Interviewer: The target is a thioredoxin-dependent peroxiredoxin from Clostridium sp.

Target sequence: MSNLKLLNNKAPEFSLKGSDGKTHNLNEYKGKKVILYFYPKDNTPGCTIQAEEFRDNNDEIEKSNAVVLGISKDSIDSHNNFIEKLDLPFILLSDENGDVCKTYGVLKEKTMSIQRSTFLIDEEGTIVYENRNVSPKDQGNEILKVLKNLN

Starting binder, a 73-residue minibinder: MRLKDILNELAEENKGNPEFNKYLDKMIRLAEKMEGLLEEMQKMPMSPEAREIYLKLWEEFEKADNILQKLAQ

Here is the predicted structure of the unmutated complex.
């Protein structure tokens, strides 16, 4: 596990293919808050719970001028299946080689497993919240509380 | 590639390191149990009880993984 702490620093840039078939750069979201979450694997129980928490709170998140982006090492095809199964209203990004996960310090490099982590990036691209030990069941309420504290 | 396959390849690469492989063997056994539960989910929806078992297995897997990462530093 990396001892990297990104809080109050500019979020590392990335360029990843998304579930919508497009390549997304972090900087295209300037002017909005970004809830950037990293999760181990599509279609597993913990990742399903976490995705449902964000889905069920997506309207309130959008009212706070925020968007959700999920990152895992799964393929775009896996992401599309996961989105269709759960009816997810946000984009999942594919980091198959794990480079973005490594840059954010969430990759357990020996096993190539992802440490479940959630970041909140403000409208100017600064990380203002960082949780590297996320519990899937509480993510919806936790992130809404964090968003309210920024207003 | 399945998680257990990744771990078995890592075990082959580290045959001379018994402390590292102690935790890796535990991770392989946990991955096999988790894989079995996921295969059952393909046949029928996972019950709340099976979901809780999977979540406990994943927690133990993560604990072993974190120890394994420290041993590699």
């Amino acid at each position: 596990m990396s001892n990297l702490k990104l809080l109050n620093n500019k979020a590392p840039e990335f360029s990843l293919k998304g579930s919508d078939g497009k390549t997304h750069n972090l900087n295209e979201y300037k002017g909005k808050k970004v809830i950037l979450y990293f999760y181990p694997k599509d279609n597993t129980p913990g990742c399903t719970i976490q995705a449902e928490e964000f889905r069920d709170n997506n309207d309130e998140i959008e009212k706070s001028n925020a968007v959700v982006l999920g990152i895992s090492k799964d393929s775009i095809d896996s992401h599309n299946n996961f989105i269709e199964k759960l009816d997810l209203p946000f984009i999942l990004l594919s980091d198959e080689n794990g480079d973005v996960c490594k840059t954010y310090g969430v990759l357990k490099e020996k096993t190539m497993s992802i440490q479940r982590s959630t970041f909140l990036i403000d409208e100017e691209g600064t990380i203002v919240y960082e949780n590297r030990n996320v519990s899937p069941k509480d993510q919806g309420n936790e992130i809404l509380k964090v968003l309210k504290n920024l207003n | 590639m399945r998680l257990k396959d990744i771990l078995n390849e890592l075990a082959e690469e580290n045959k001379g390191n018994p402390e590292f492989n102690k935790y890796l063997d535990k991770m392989i056994r946990l991955a096999e149990k988790m894989e079995g539960l996921l295969e059952e989910m393909q046949k029928m929806p996972m019950s709340p009880e099976a979901r809780e078992i999977y979540l406990k297995l994943w927690e133990e897997f993560e604990k072993a993984d974190n120890i394994l990462q420290k041993l590699a530093q």

Where does it sit?

Designer: Between the target's P40–I49 stretch and its K108–R116 loop. All structures and outcomes here are model predictions, plausible but not measured. Substitutions name binder residues; their contact partners are the target's. Each step is compared with the template, the best design so far.

Interviewer: True or false: N14Y/M44K/N66D weakens predicted binding. Only N66 has a steady contact, a hydrogen bond to K108.

Designer: False; it improves, and this becomes the template. D66 forms a salt bridge with K108, while Y14 and E13 engage K110. Pairing with these lysines probably outweighs losing D65's bridge to K108 and some packing on T111.

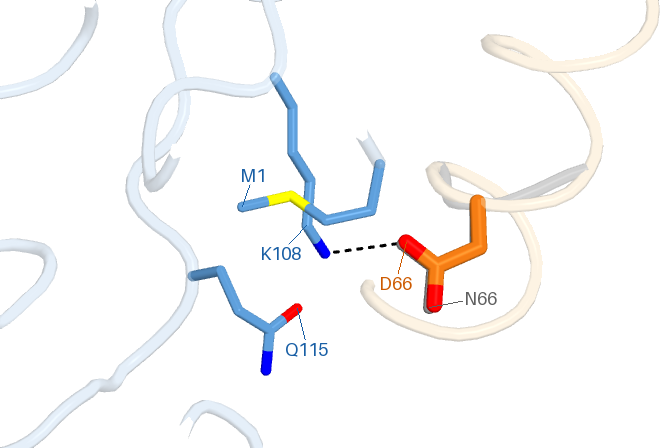
N66D near target M1, K108 and Q115, with the old side chain gray, the new orange and target residues blue. The close-ups each come from a single predicted structure, whose polar contacts are dashed; the description keeps to bonds found in a majority of the models.

Interviewer: L3I/E52R/Q69E: keep or toss? L3 grazes T111, E52 bridges to K137, and Q69 hydrogen-bonds to T111 and K110's backbone.

Designer: Toss; predicted binding is far worse, with no reliable placement. Arginine may repel K137, and glutamate cannot donate hydrogen bonds as glutamine does.

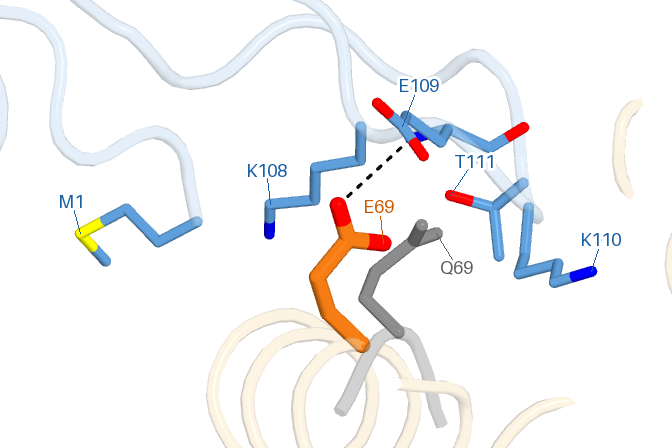
Q69E near target M1 and K108–T111.

Interviewer: Could E13D/L38Y/M41F/E62A tighten the hold? E13 pairs with K110, L38 rests on T44, M41 skims N43, and E62 skims K108.

Designer: No, the modelled hold is much looser. Both new rings pack around N43, but D13 loses K110 and Q69 loses its backbone bond. Bulk near the target's T44 may shift the binder.

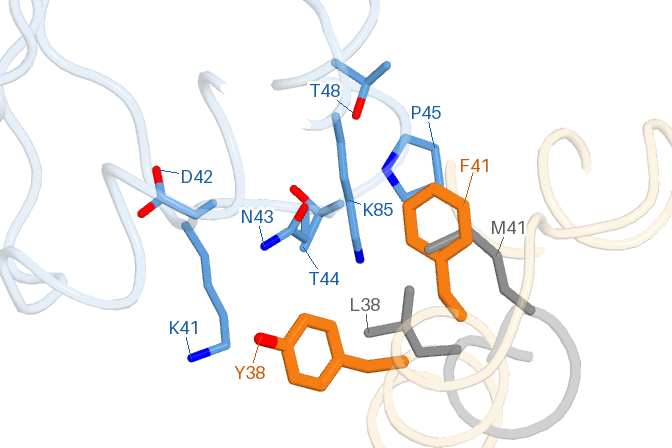
L38Y and M41F near target K41–P45, T48 and K85.

Interviewer: Does L7F/E13D/L38I/E52D gain or lose affinity? L7 brushes T111, L38 contacts T44, and the glutamates pair with K110 and K137.

Designer: Neither, as predicted, so the template stays. I38 still packs on T44. Both salt bridges vanish, suggesting they are dispensable.

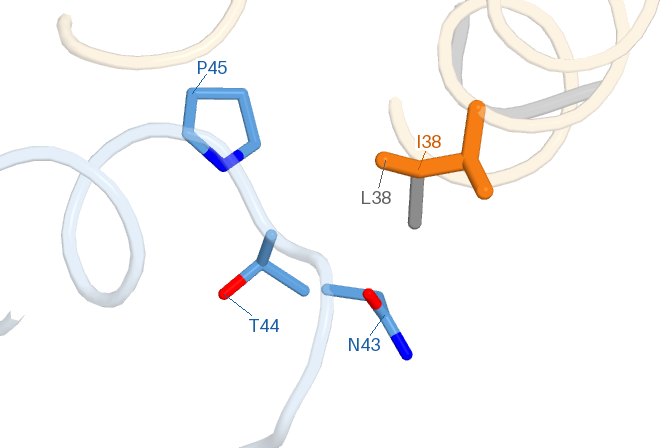
L38I near target N43, T44 and P45.

Interviewer: With L38A/L55I/L68I, is binding tightened or loosened? These leucines meet T44, P45 and, faintly, K110 and T111, respectively.

Designer: Loosened, by the look of the prediction. A38 loses T44, and I55 trades P45 for I49, probably leaving the target's T44–P45 patch less covered.

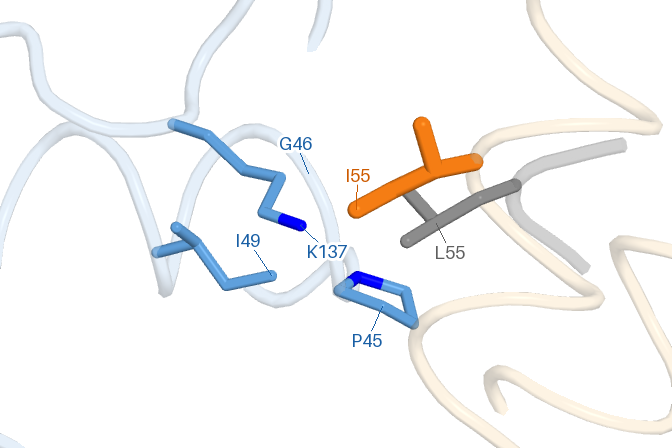
L55I near target P45, G46, I49 and K137.

Interviewer: Would ordering R51S/E52Q/Y54T give me a better binder? R51 packs on I49 and pairs with the target's E52, the binder's E52 pairs with K137, and Y54 covers T44 and P45.

Designer: No, a far worse one is expected, with no dependable pose. Losing the tyrosine's broad surface could explain it, though two salt bridges go as well.

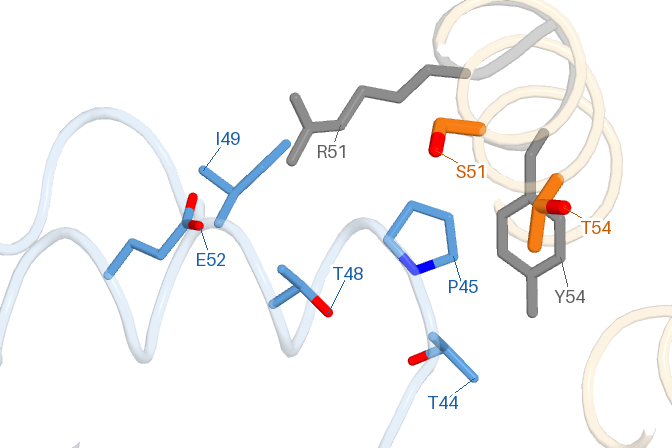
R51S and Y54T near target T44, P45, T48, I49 and E52.

Interviewer: True or false: R51A/L55M/E62N weakens predicted binding. R51 meets I49 and the target's E52, L55 meets P45, and E62 grazes K108.

Designer: True, greatly, and the model finds no convincing pose. Removing charge near K108 may matter, but the substitutions can't be separated.

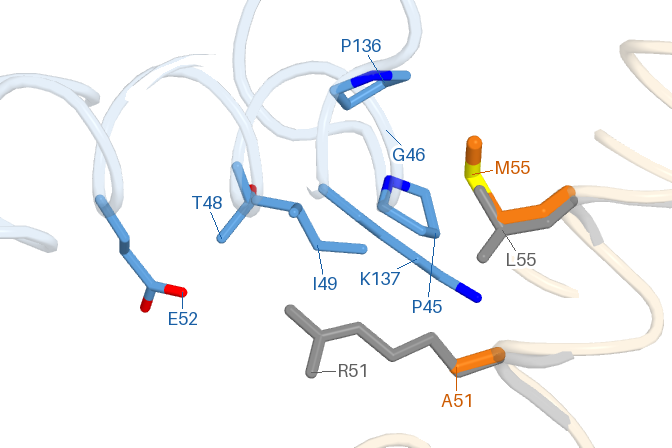
L55M and R51A, overlaid on the earlier pose, near target P45, G46, T48, I49, E52, P136 and K137.

Interviewer: N8Y/F20I/E62D: keep or toss? Only E62 reaches the target, lightly, at K108.

Designer: Keep; computed binding improves, making a new template. Y8 and I20 make no steady contact, but D62 bridges to K108, L55 adds I49, and Q69 bonds to E109's backbone. The shorter acid may position its charge better.

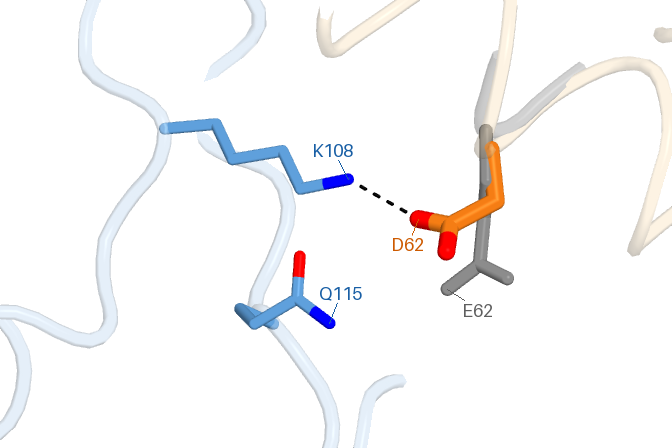
E62D near target K108 and Q115.

Interviewer: Could F61I/D62N/D65Y tighten the hold? F61 brushes S113, D62 pairs with K108, and D65 lies against K108 and hydrogen-bonds to T111.

Designer: No, the predicted hold is far looser, and placement is uncertain. Two acids disappear beside a lysine, and tyrosine may crowd the target's loop.

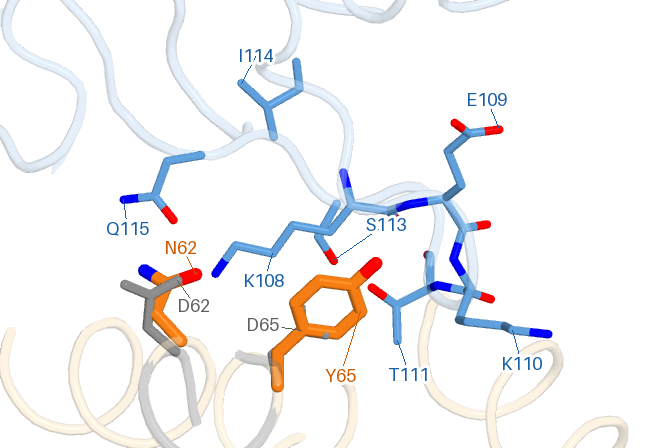
D65Y and D62N, overlaid on the earlier pose, near target K108–T111 and S113–Q115.

Interviewer: Does I6L/L55I/Q69L gain or lose affinity? I6 rests on T111, L55 on P45 and I49, and Q69 hydrogen-bonds along E109–T111.

Designer: It loses predicted affinity. L6 keeps T111, but I55 drops I49, and L69 only grazes the loop. Leucine cannot replace glutamine's hydrogen bonds, a likely cost.

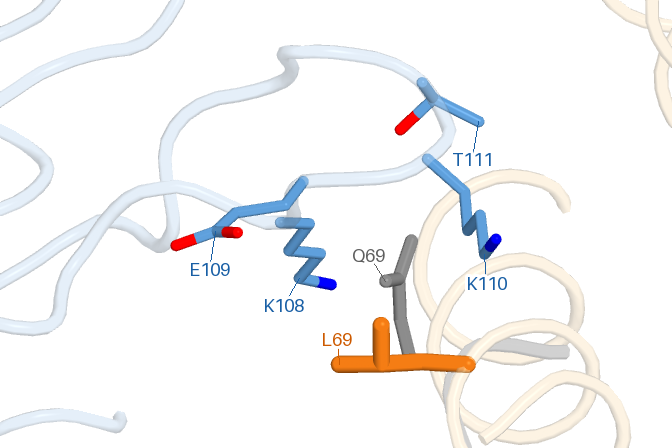
Q69L near target K108–T111.

Interviewer: With P45G/R51A/L55M/W58E, is binding tightened or loosened? The binder's P45 has no steady contact, R51 meets I49, L55 meets P45 and I49, and W58 meets P40.

Designer: Tightened in the model, and this is the new template. E58 bridges to R116, A51 packs on the target's P45, and flexible M55 spans P45, G46 and I49. R51A/L55M fared badly alongside E62N, so context matters: an acid at 62 or the new bridge may make the difference.

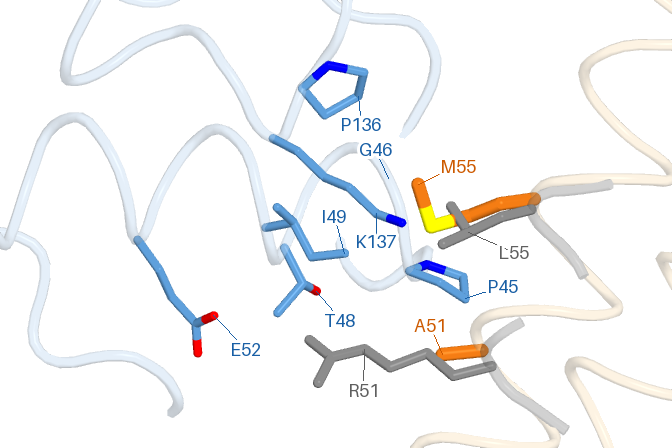
L55M and R51A near target P45, G46, T48, I49, E52, P136 and K137.

Interviewer: Would ordering N21M/M46R/Y54H give me a better binder? N21 has no steady partner, M46 touches P45, and Y54 touches T44 and P45.

Designer: No, an equivalent one is predicted, so the template stands. R46 pairs with the target's E52, and H54 keeps P45 but loses T44. Gains and losses may cancel.

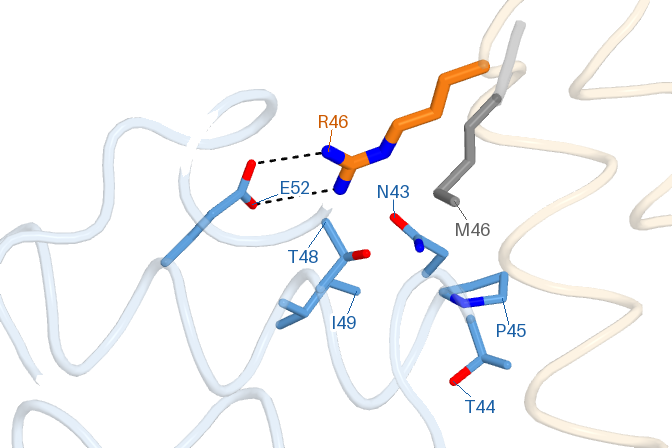
M46R near target N43–P45, T48, I49 and E52.

Interviewer: True or false: L10P/E52V/D62M weakens predicted binding. L10 packs on K110, E52 now lacks a steady partner, and D62 only skims K108.

Designer: True, by a lot. P10 hardly reaches K110, M62 rests on P40, and Q69 loses its bond to K110's backbone. Proline probably distorts the first helix, and an acid is lost near K108.

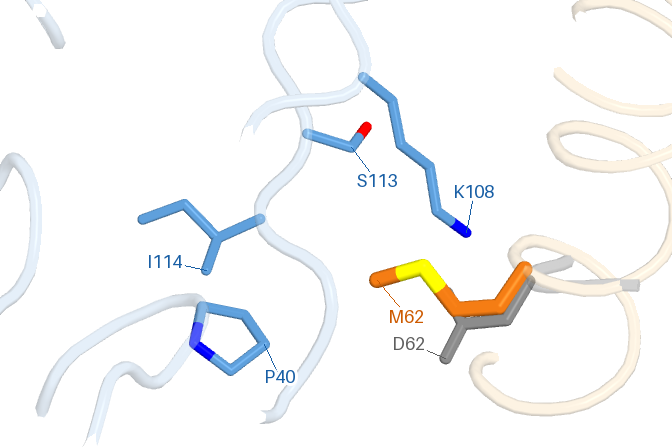
D62M near target P40, K108, S113 and I114.

Interviewer: Y54T/F61Y/D62E: keep or toss? Y54 covers T44 and P45, while F61 grazes S113 and D62 grazes K108.

Designer: Toss; modelled binding is far worse. T54 keeps only P45, and the others still make glancing contacts. Histidine also gave up T44 without an overall penalty, so contacts alone don't explain this; the ring itself may matter.

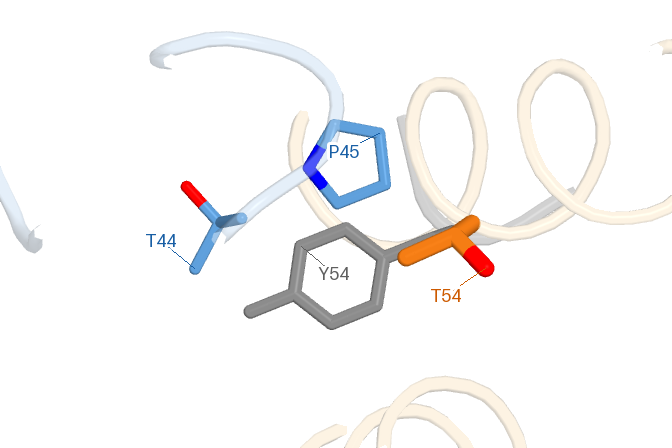
Y54T near target T44 and P45.

Interviewer: Could E52D/M55S/D65A/D66S tighten the hold? E52 is unpaired, M55 spans P45, G46 and I49, D65 bonds to T111, and D66 pairs with K108.

Designer: No, a far looser hold is predicted, without a trustworthy pose. Smaller side chains likely strip nonpolar packing from one patch and polar contacts from the other.

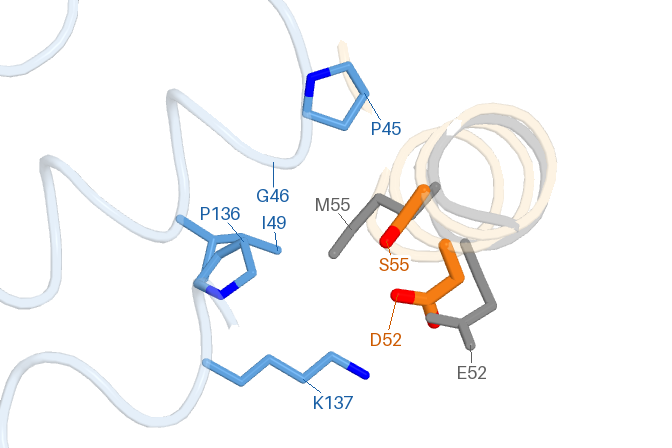
M55S and E52D, overlaid on the earlier pose, near target P45, G46, I49, P136 and K137.

Interviewer: Does L10I/E52F/L68M gain or lose affinity? L10 lies on K110, E52 is unpaired, and L68 brushes T111.

Designer: It loses affinity in the model. I10 keeps K110, F52 finds no partner, M68 grazes the loop, and E13 and Y14 add contacts with K110. These contacts don't explain the decline.

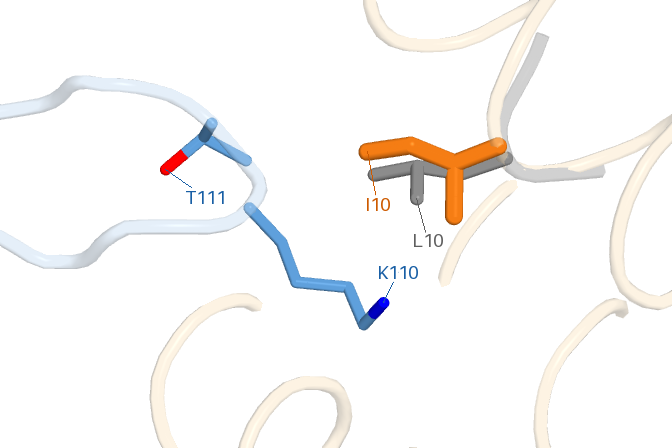
L10I near target K110 and T111.

Interviewer: Which design is best overall?

Designer: The template carrying N14Y/M44K/N66D, N8Y/F20I/E62D and P45G/R51A/L55M/W58E. It is predicted to bind far better than the start, with a confidently modelled interface.

Final sequence: MRLKDILYELAEEYKGNPEINKYLDKMIRLAEKMEGLLEEMQKKGMSPEAAEIYMKLEEEFDKADDILQKLAQ

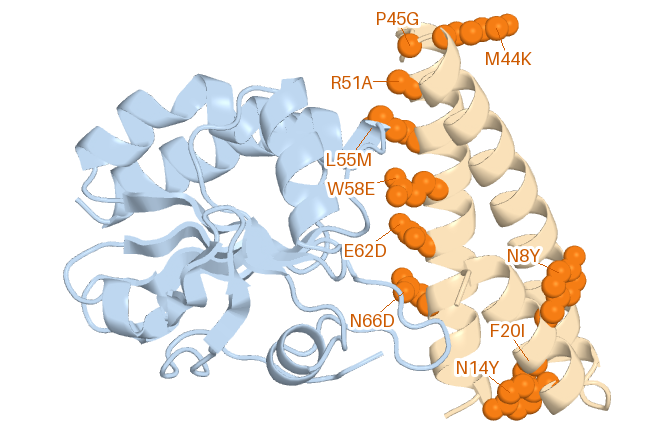
The final complex, with the target pale blue, the binder pale orange and side chains that differ from the start as orange spheres.

Interviewer: What does this target want from a binder?

Designer: The predictions favor nonpolar cover over the target's T44, P45 and I49: leucine or isoleucine at binder position 38, a ring at 54, and methionine at 55, supported by M41, M46 and A51. Along the target's K108–R116 loop, they favor acids at 58, 62, 65 and 66, and glutamine at 69 for hydrogen bonds. The binder's I6, L10, Y14 and A72 flank that loop.

They disfavor removing acids near the target's K108, replacing Q69, threonine at 54, isoleucine or serine at 55, and proline in the first helix. Since substitutions came in groups, each preference is an inference.